User: The target is a bacterial L-dopachrome isomerase, and the binder is a nanobody.

Target sequence: MPYVHIQTNATVSEQARERLLAQASRIAAETIGKPESYVMVGLSQAAMRMGGKSGPAAFCDVRSIGGLGAKVNAALSEKLCGLLEETLAVPADRVFLTFTEVAADRWGWNRGTFG

Starting nanobody: QVQLQESGGGLVQAGGSLRLSCTVSGRLGSFDVLGWFRQAAGKGREFVAAMDVGTGSTYHTDSVKGRFTISKDSAKNTMYLQMNSLKPEDTAVYYCAHLGPLGNIYDPSDYGNWGQGTQVTVSS

The two are predicted to dock like this:
């Protein structure tokens, strides 16, 4: 069960939003090796500074029930940075990402957990 | 409980095509994944392609992208692997399989139910 939350201060058109959500979902599924039916992606806008400076930036919070090893995380960073640059013109060096594995009994769904 | 049976293997010349079938007995839901794996002589089972039944999303190993297409016919409860532009290195026993709970699509050890396999031989 992957969850990807993207926060950005960049302007997001309706078209860019749909493309970003769809492609981030596919990237998460393919790169982590989970069915896309298990994937959720969220996008929110926020006021942001990075390195003490204004300008386009993004933060990706990636959570999953397993599958976030070092090679996967590096590939997610590469692909998500590329997607943000292509869709929102956010430079890759202004993107931070975190990768958090979550135990199945700590992930709720359908009035229960996966534990 | 899901049971799987492959068919459609055979001998074909390089550059040719085959379509494999995987007939499923039992119920598939929106969270089910069906995969194709292959095993060349003396090697382990290798991921080829998979389909998320609920979304229709498909997954392919890099060496078969653009050549192999996975699809399903829900009325016949059958998954297909269309293999085009076949190469001698595609020679293997092909298996269909059903992903276990919370499993990784690419990892054969995460698949719980397997078919018996169908031989594909590609001659040069």
């Amino acid at each position: 069960m992957p969850y990807v939350h993207i926060q950005t201060n960049a302007t997001v058109s309706e078209q860019a939003r749909e493309r970003l959500l769809a492609q981030a979902s596919r990237i998460a599924a393919e790169t982590i090796g989970k069915p896309e039916s298990y994937v959720m992606v969220g996008l929110s806008q926020a006021a942001m500074r990075m390195g003490g400076k204004s300008g386009p930036a993004a933060f990706c919070d990636v959570r999953s029930i397993g599958g976030l090893g070092a090679k996967v995380n590096a590939a997610l960073s590469e692909k998500l940075c590329g997607l943000l640059e292509e869709t929102l013109a956010v430079p890759a060096d202004r993107v931070f990402l975190t990768f958090t594995e979550v135990a199945a009994d700590r992930w709720g769904w359908n009035r229960g957990t996966f534990g | 409980q899901v049971q799987l049976q492959e068919s459609g293997g055979g001998l074909v010349q390089a550059g040719g095509s085959l379509r494999l079938s995987c007939t499923v007995s039992g119920r598939l839901g929106s969270f089910d994944v069906l995969g194709w794996f292959r095993q060349a002589a003396g090697k382990g089972r290798e991921f080829v392609a998979a389909m998320d039944v609920g979304t229709g999303s498909t997954y392919h190993t890099d060496s078969v992208k653009g050549r192999f297409t996975i699809s399903k016919d829900s009325a016949k409860n059958t998954m297909y692997l269309q293999m085009n532009s076949l190469k001698p290195e595609d020679t293997a026993v092909y298996y269909c399989a059903h992903l276990g709970p919370l499993g990784n699509i690419y990892d054969p050890s995460d698949y719980g139910n397997w078919g018996q396999g169908t031989q594909v031989t590609v001659s040069s």

Where does the nanobody sit?

Model: Its CDRs surround the target's loop from G33 to Y38 and the helix end just before it. Numbering is sequential along each chain, not an antibody scheme. All structures and binding outcomes here are computed, and none is measured.

User: What does Y to F at nanobody position 106 do?

Model: It is a large predicted loss. In CDR3, Y106 lies against target E30 and G33 and hydrogen-bonds to the E30 backbone. Phenylalanine lacks only the hydroxyl, yet the variant has no reliable pose, suggesting that this bond is an anchor.

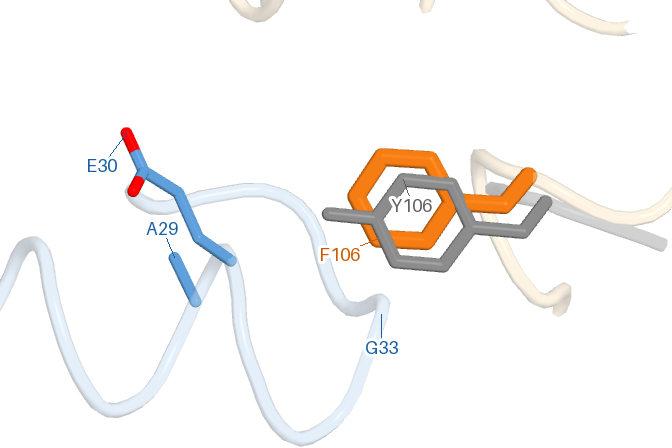
Y to F at position 106 near target A29, E30 and G33, with the old side chain gray, the new orange and the target blue. In every panel, a dashed line is a polar contact in that particular model; the description keeps to bonds found in a majority of the models.

User: And G to D at position 56?

Model: Predicted binding is essentially unchanged. Neither residue keeps a steady hold on the target from this CDR2 position, so the starting nanobody remains the working design.

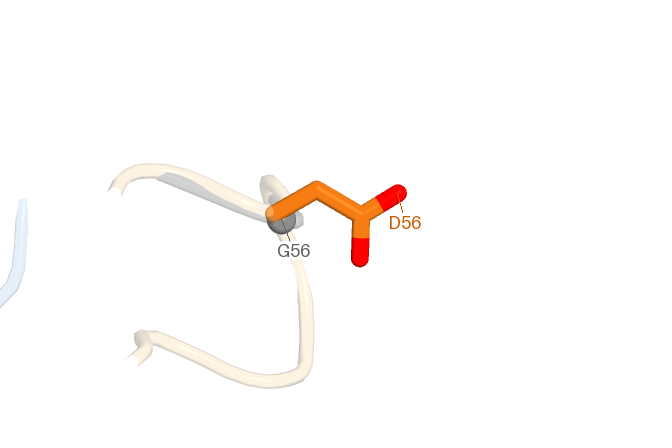
G to D at position 56, with no target residue near enough to draw.

User: What about T to I at position 55, L to T at 102 and Y to W at 106?

Model: This variant scores far below the working design. Originally, T55 rests on target S37, while L102 meets target I65 and F114 and bonds through its backbone to K34. No dependable pose remains. Losing Y106's hydroxyl may contribute, but the substitutions cannot be separated.

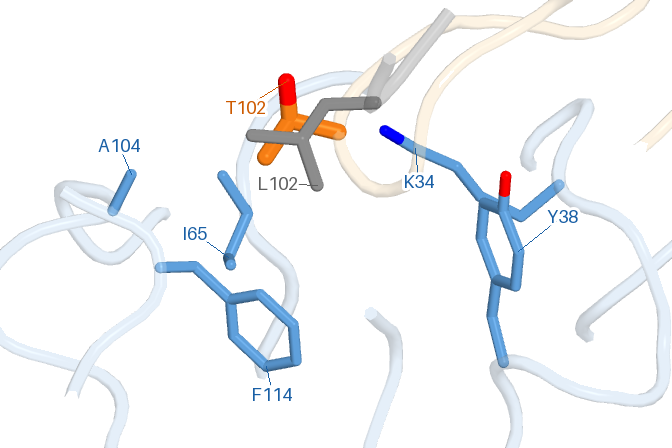
L to T at position 102, near target K34, I65 and F114.

User: Suppose we combine D to M at position 52, S to K at 57 and I to Y at 105?

Model: That is predicted to impair binding severely. In CDR2, D52 hydrogen-bonds to target S37 and the backbone of E36 and S37, and S57 bonds to E36. I105 covers target G33 through P35. Methionine cannot copy aspartate's bonds, but with the pose uncertain, no single cause stands out.

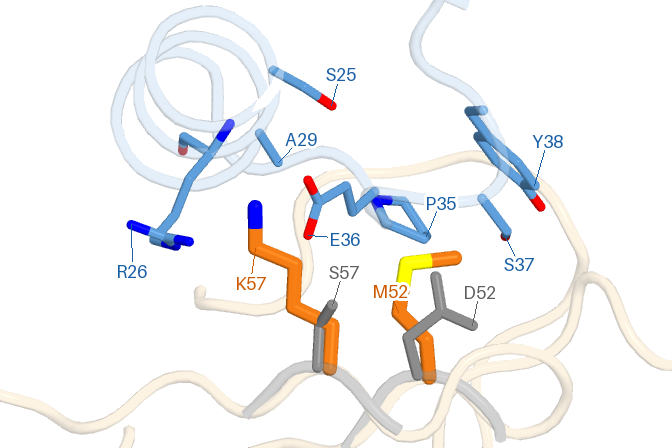
D to M at position 52 and S to K at 57, laid onto the earlier pose near target E36 and S37.

User: How about F to I at position 31, D to N at 52 and T to D at 55?

Model: Predicted binding is greatly reduced. CDR1's F31 touches target S37, Y38 and W109, whereas isoleucine reaches only Y38. N52 keeps the bond to S37 but loses those to the backbone, and D55 only grazes S37. Nanobody S57 and Y59 also lose bonds, so the grip on the loop seems to loosen broadly.

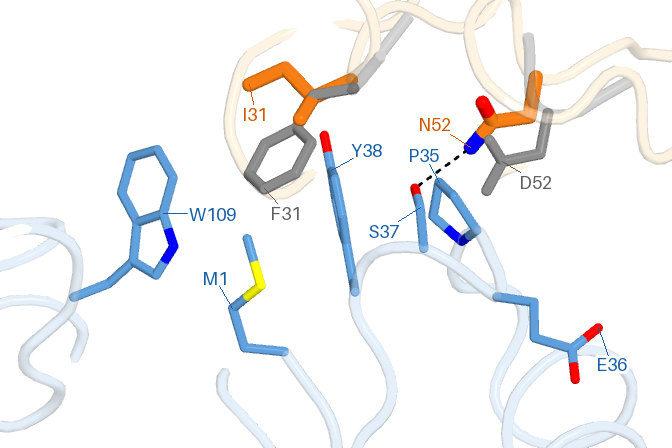
D to N at position 52 and F to I at 31, near target E36, S37, Y38 and W109.

User: What happens with I to S at position 105?

Model: A large predicted loss follows. I105 makes a backbone-to-backbone hydrogen bond with target G33 and lies across G33, K34 and P35. Small, polar serine probably covers that surface poorly, and no convincing pose emerges.

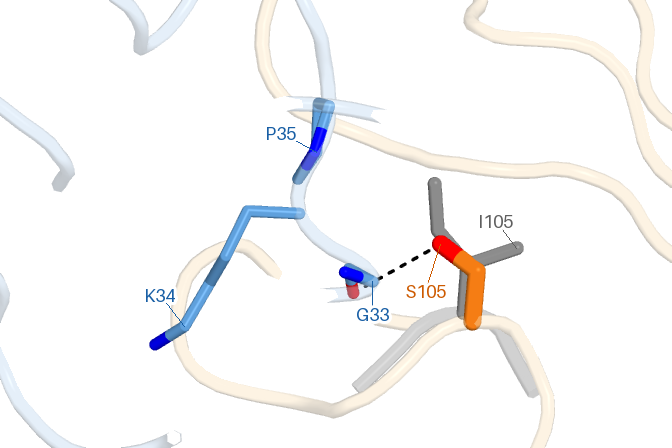
I to S at position 105, beside target G33, K34 and P35.

User: And L to I at position 102?

Model: It is predicted to be very harmful. Leucine's fit against target I65 and F114 gives way to an unsettled pose. Both side chains are equally large and hydrophobic, so shape is the likely issue: isoleucine, like threonine, branches next to the backbone.

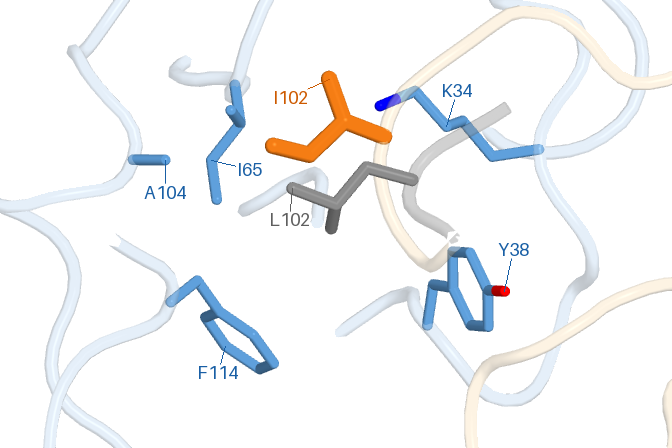
L to I at position 102, near target K34, I65 and F114.

User: What does I to Y at position 105 do alone?

Model: The variant scores far below the working design. It has no reliable pose, perhaps because the ring is too bulky to replace isoleucine against target G33 through P35. This substitution could by itself account for the earlier combined loss that includes it.

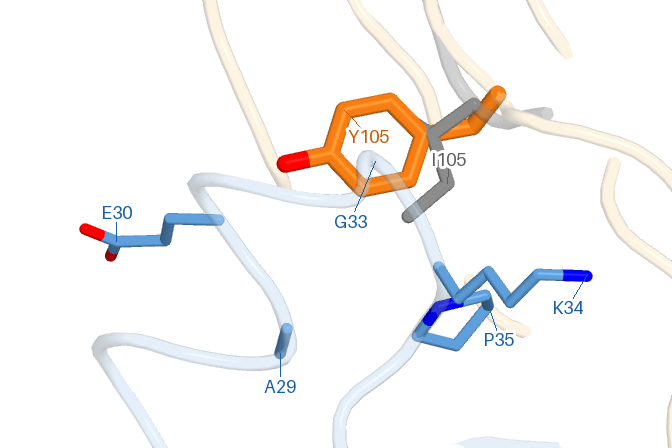
I to Y at position 105, near target E30, G33, K34 and P35.

User: How does S to P at position 30 fare?

Model: It is a predicted gain, and the variant becomes the working design. Both residues merely brush target S37, so contacts do not explain it. Proline may stiffen CDR1 beside F31.

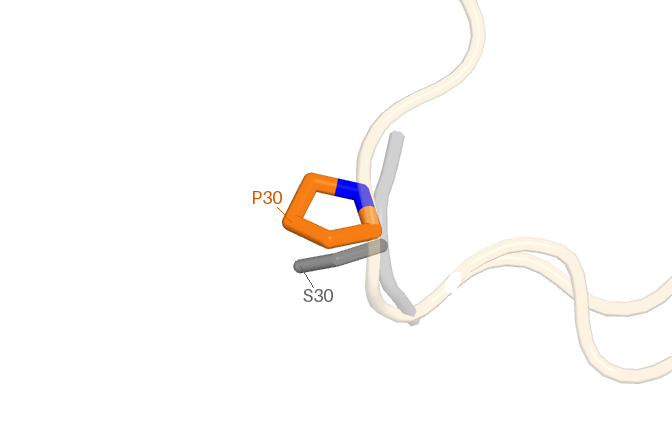
S to P at position 30, with no target residue near enough to draw.

User: What about I to V at position 105?

Model: Predicted binding is improved, so valine joins P30 in the working design. It keeps the backbone bond to target G33 and the contact with G33 through P35, although nanobody L102 lets go of target I65. Given the serine and tyrosine results, this spot appears to suit a compact, branched hydrophobic residue.

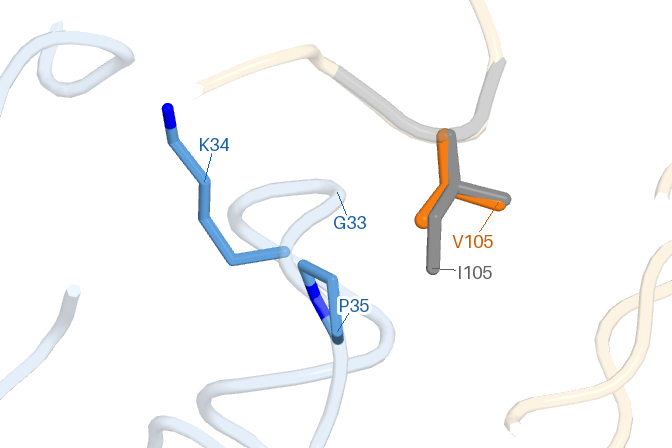
I to V at position 105, beside target G33, K34 and P35.

User: And S to Y at position 57?

Model: It is predicted to be harmless but no real help, and serine stays. Tyrosine trades the hydrogen bond to target E36 for packing on R26, E30 and E36. Nanobody T55 gains a bond to E36 and P30 one to S37, while T58 loses one to R26. These changes may cancel out.

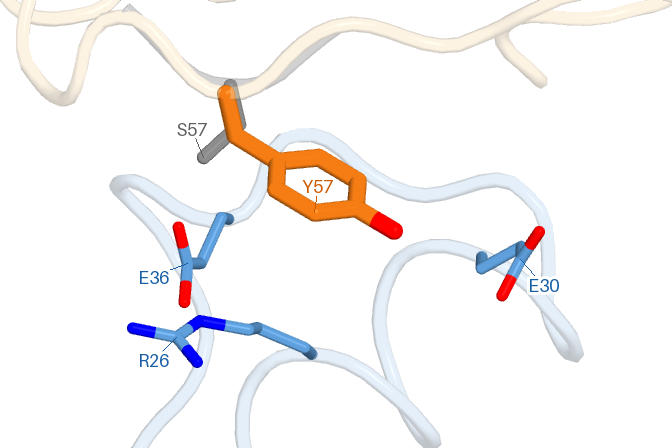
S to Y at position 57, near target R26, E30 and E36.

User: What does G to E at position 29 do?

Model: The variant scores about level with the working design and is not kept. Neither residue makes lasting target contact from this part of CDR1.

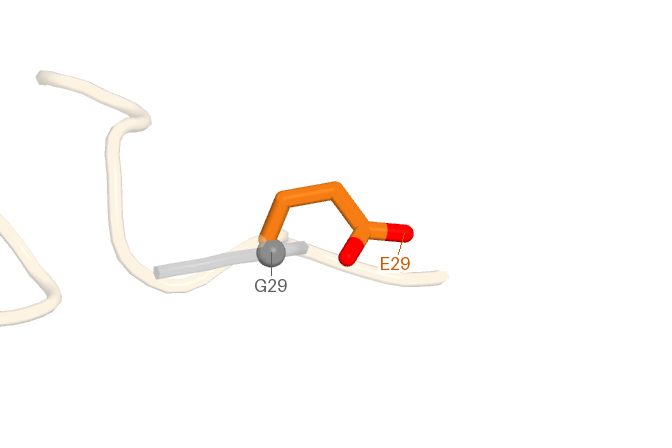
G to E at position 29, with no target residue near enough to draw.

User: How about G to L at position 103?

Model: It is predicted to impair binding sharply. Either residue only skims target G33 through P35, but nanobody L99 loses contact with P35 and N104 with G33, despite a new P30 bond to S37. Glycine probably permits a CDR3 turn that leucine distorts.

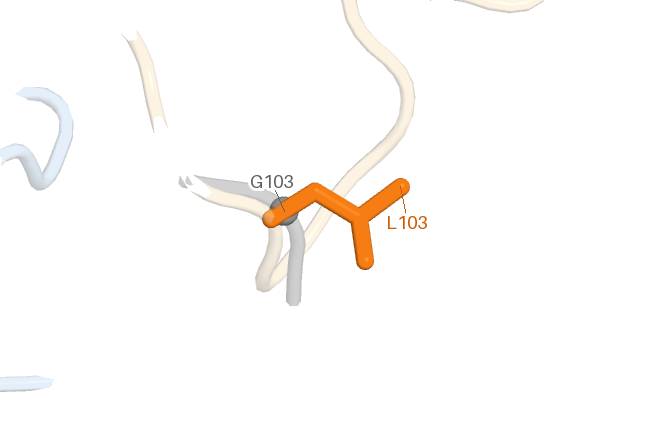
G to L at position 103, with no target residue near enough to draw.

User: What if we combine S to L at position 57, N to Y at 104 and G to S at 112?

Model: The combination is predicted to be helpful, and all three enter the working design. N104 touches target G33 and bonds to the I32 backbone; Y104 instead lies against target K34, G66 and G67 and bonds to the G67 backbone. L57 packs on target R26, E30 and E36, with the same neighboring bond changes as Y57. Position 112 has no steady contact either way. Reaching another target loop is a plausible benefit, but no substitution can be credited alone.

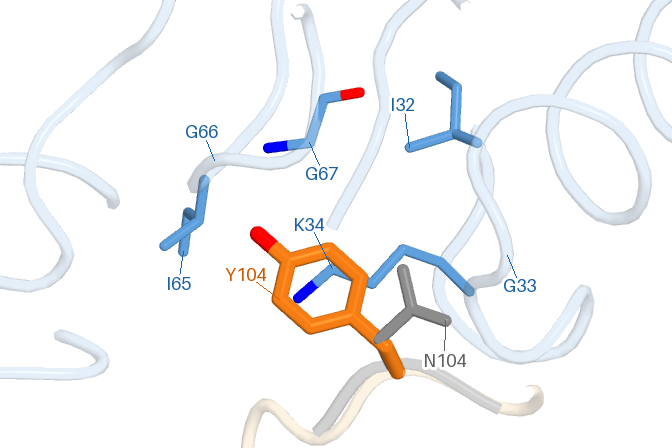
N to Y at position 104, near target I32, K34, G66 and G67.

User: And L to F at position 102, Y to F at 104 and Y to H at 106?

Model: Predicted binding is heavily reduced. F102 preserves leucine's current contacts with target M1, F114 and K34. F104 keeps its packing but loses the G67 bond, and H106 loses E30 and hardly reaches G33. Nanobody Y59 also leaves target A29. The missing hydroxyls are plausible causes, though their shares are unknown.

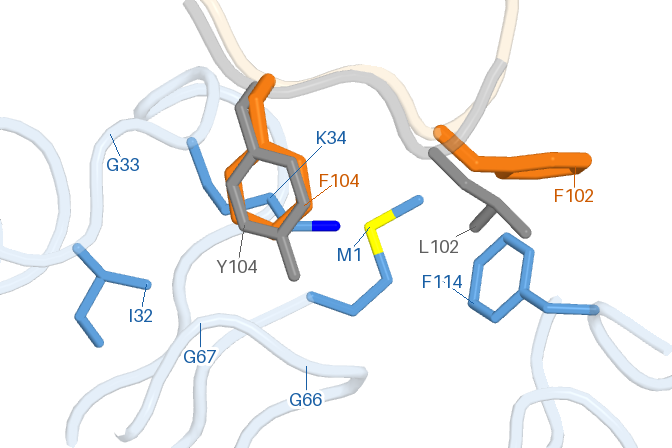
Y to F at position 104 and L to F at 102, near target M1, K34, G67 and F114.

User: What about G to S at position 54, L to F at 99 and L to F at 102?

Model: Together they give a large predicted loss. Position 54 still grazes target S37, and F99 still rests on P35. F102 gives up target M1, F114 and K34 for a backbone bond to Y38. Other contacts form, but nanobody P30 loses its bond to target S37, L57 leaves E30 and Y104 leaves G66. The larger rings may displace CDR3.

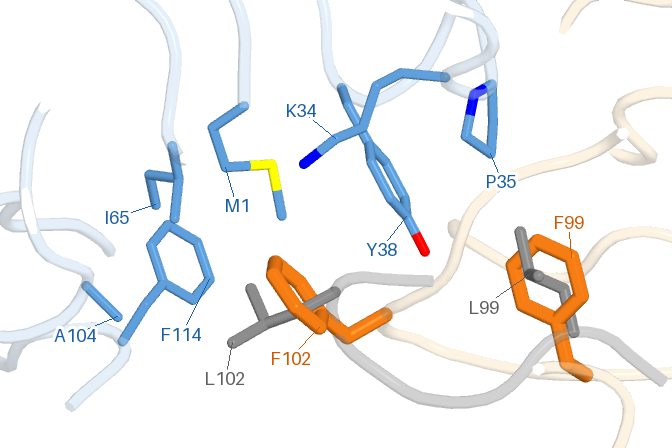
L to F at positions 102 and 99, near target M1, P35, Y38 and F114.

User: Which design is best overall, and what does this target want?

Model: The best carries P30, L57, Y104, V105 and S112. It scores far above the start, with a confidently predicted interface.

Final nanobody: QVQLQESGGGLVQAGGSLRLSCTVSGRLGPFDVLGWFRQAAGKGREFVAAMDVGTGLTYHTDSVKGRFTISKDSAKNTMYLQMNSLKPEDTAVYYCAHLGPLGYVYDPSDYSNWGQGTQVTVSS

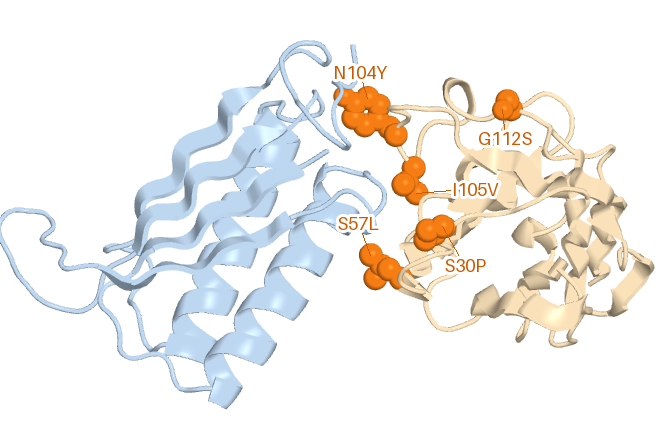
The final complex, with the target pale blue, the nanobody pale orange and the changed side chains as orange spheres.

The predictions favor a close-fitting CDR3: compact valine at 105 over target G33 through P35, tyrosine at 106 bonding to the E30 backbone, leucine at 102 against F114 and glycine at 103. They also favor proline at 30 in CDR1.

Combined variants support, less directly, tyrosine at 104 reaching target G67, aromatic F31 against Y38 and W109, and D52 bonding to E36 and S37. Nanobody Y59, never substituted, ties the target's helix to its loop. Positions 29, 56 and 57 tolerate the changes tried.

The predictions argue against removing the hydroxyl at 106, using isoleucine at 102, adding bulk at 103, or putting serine or tyrosine at 105.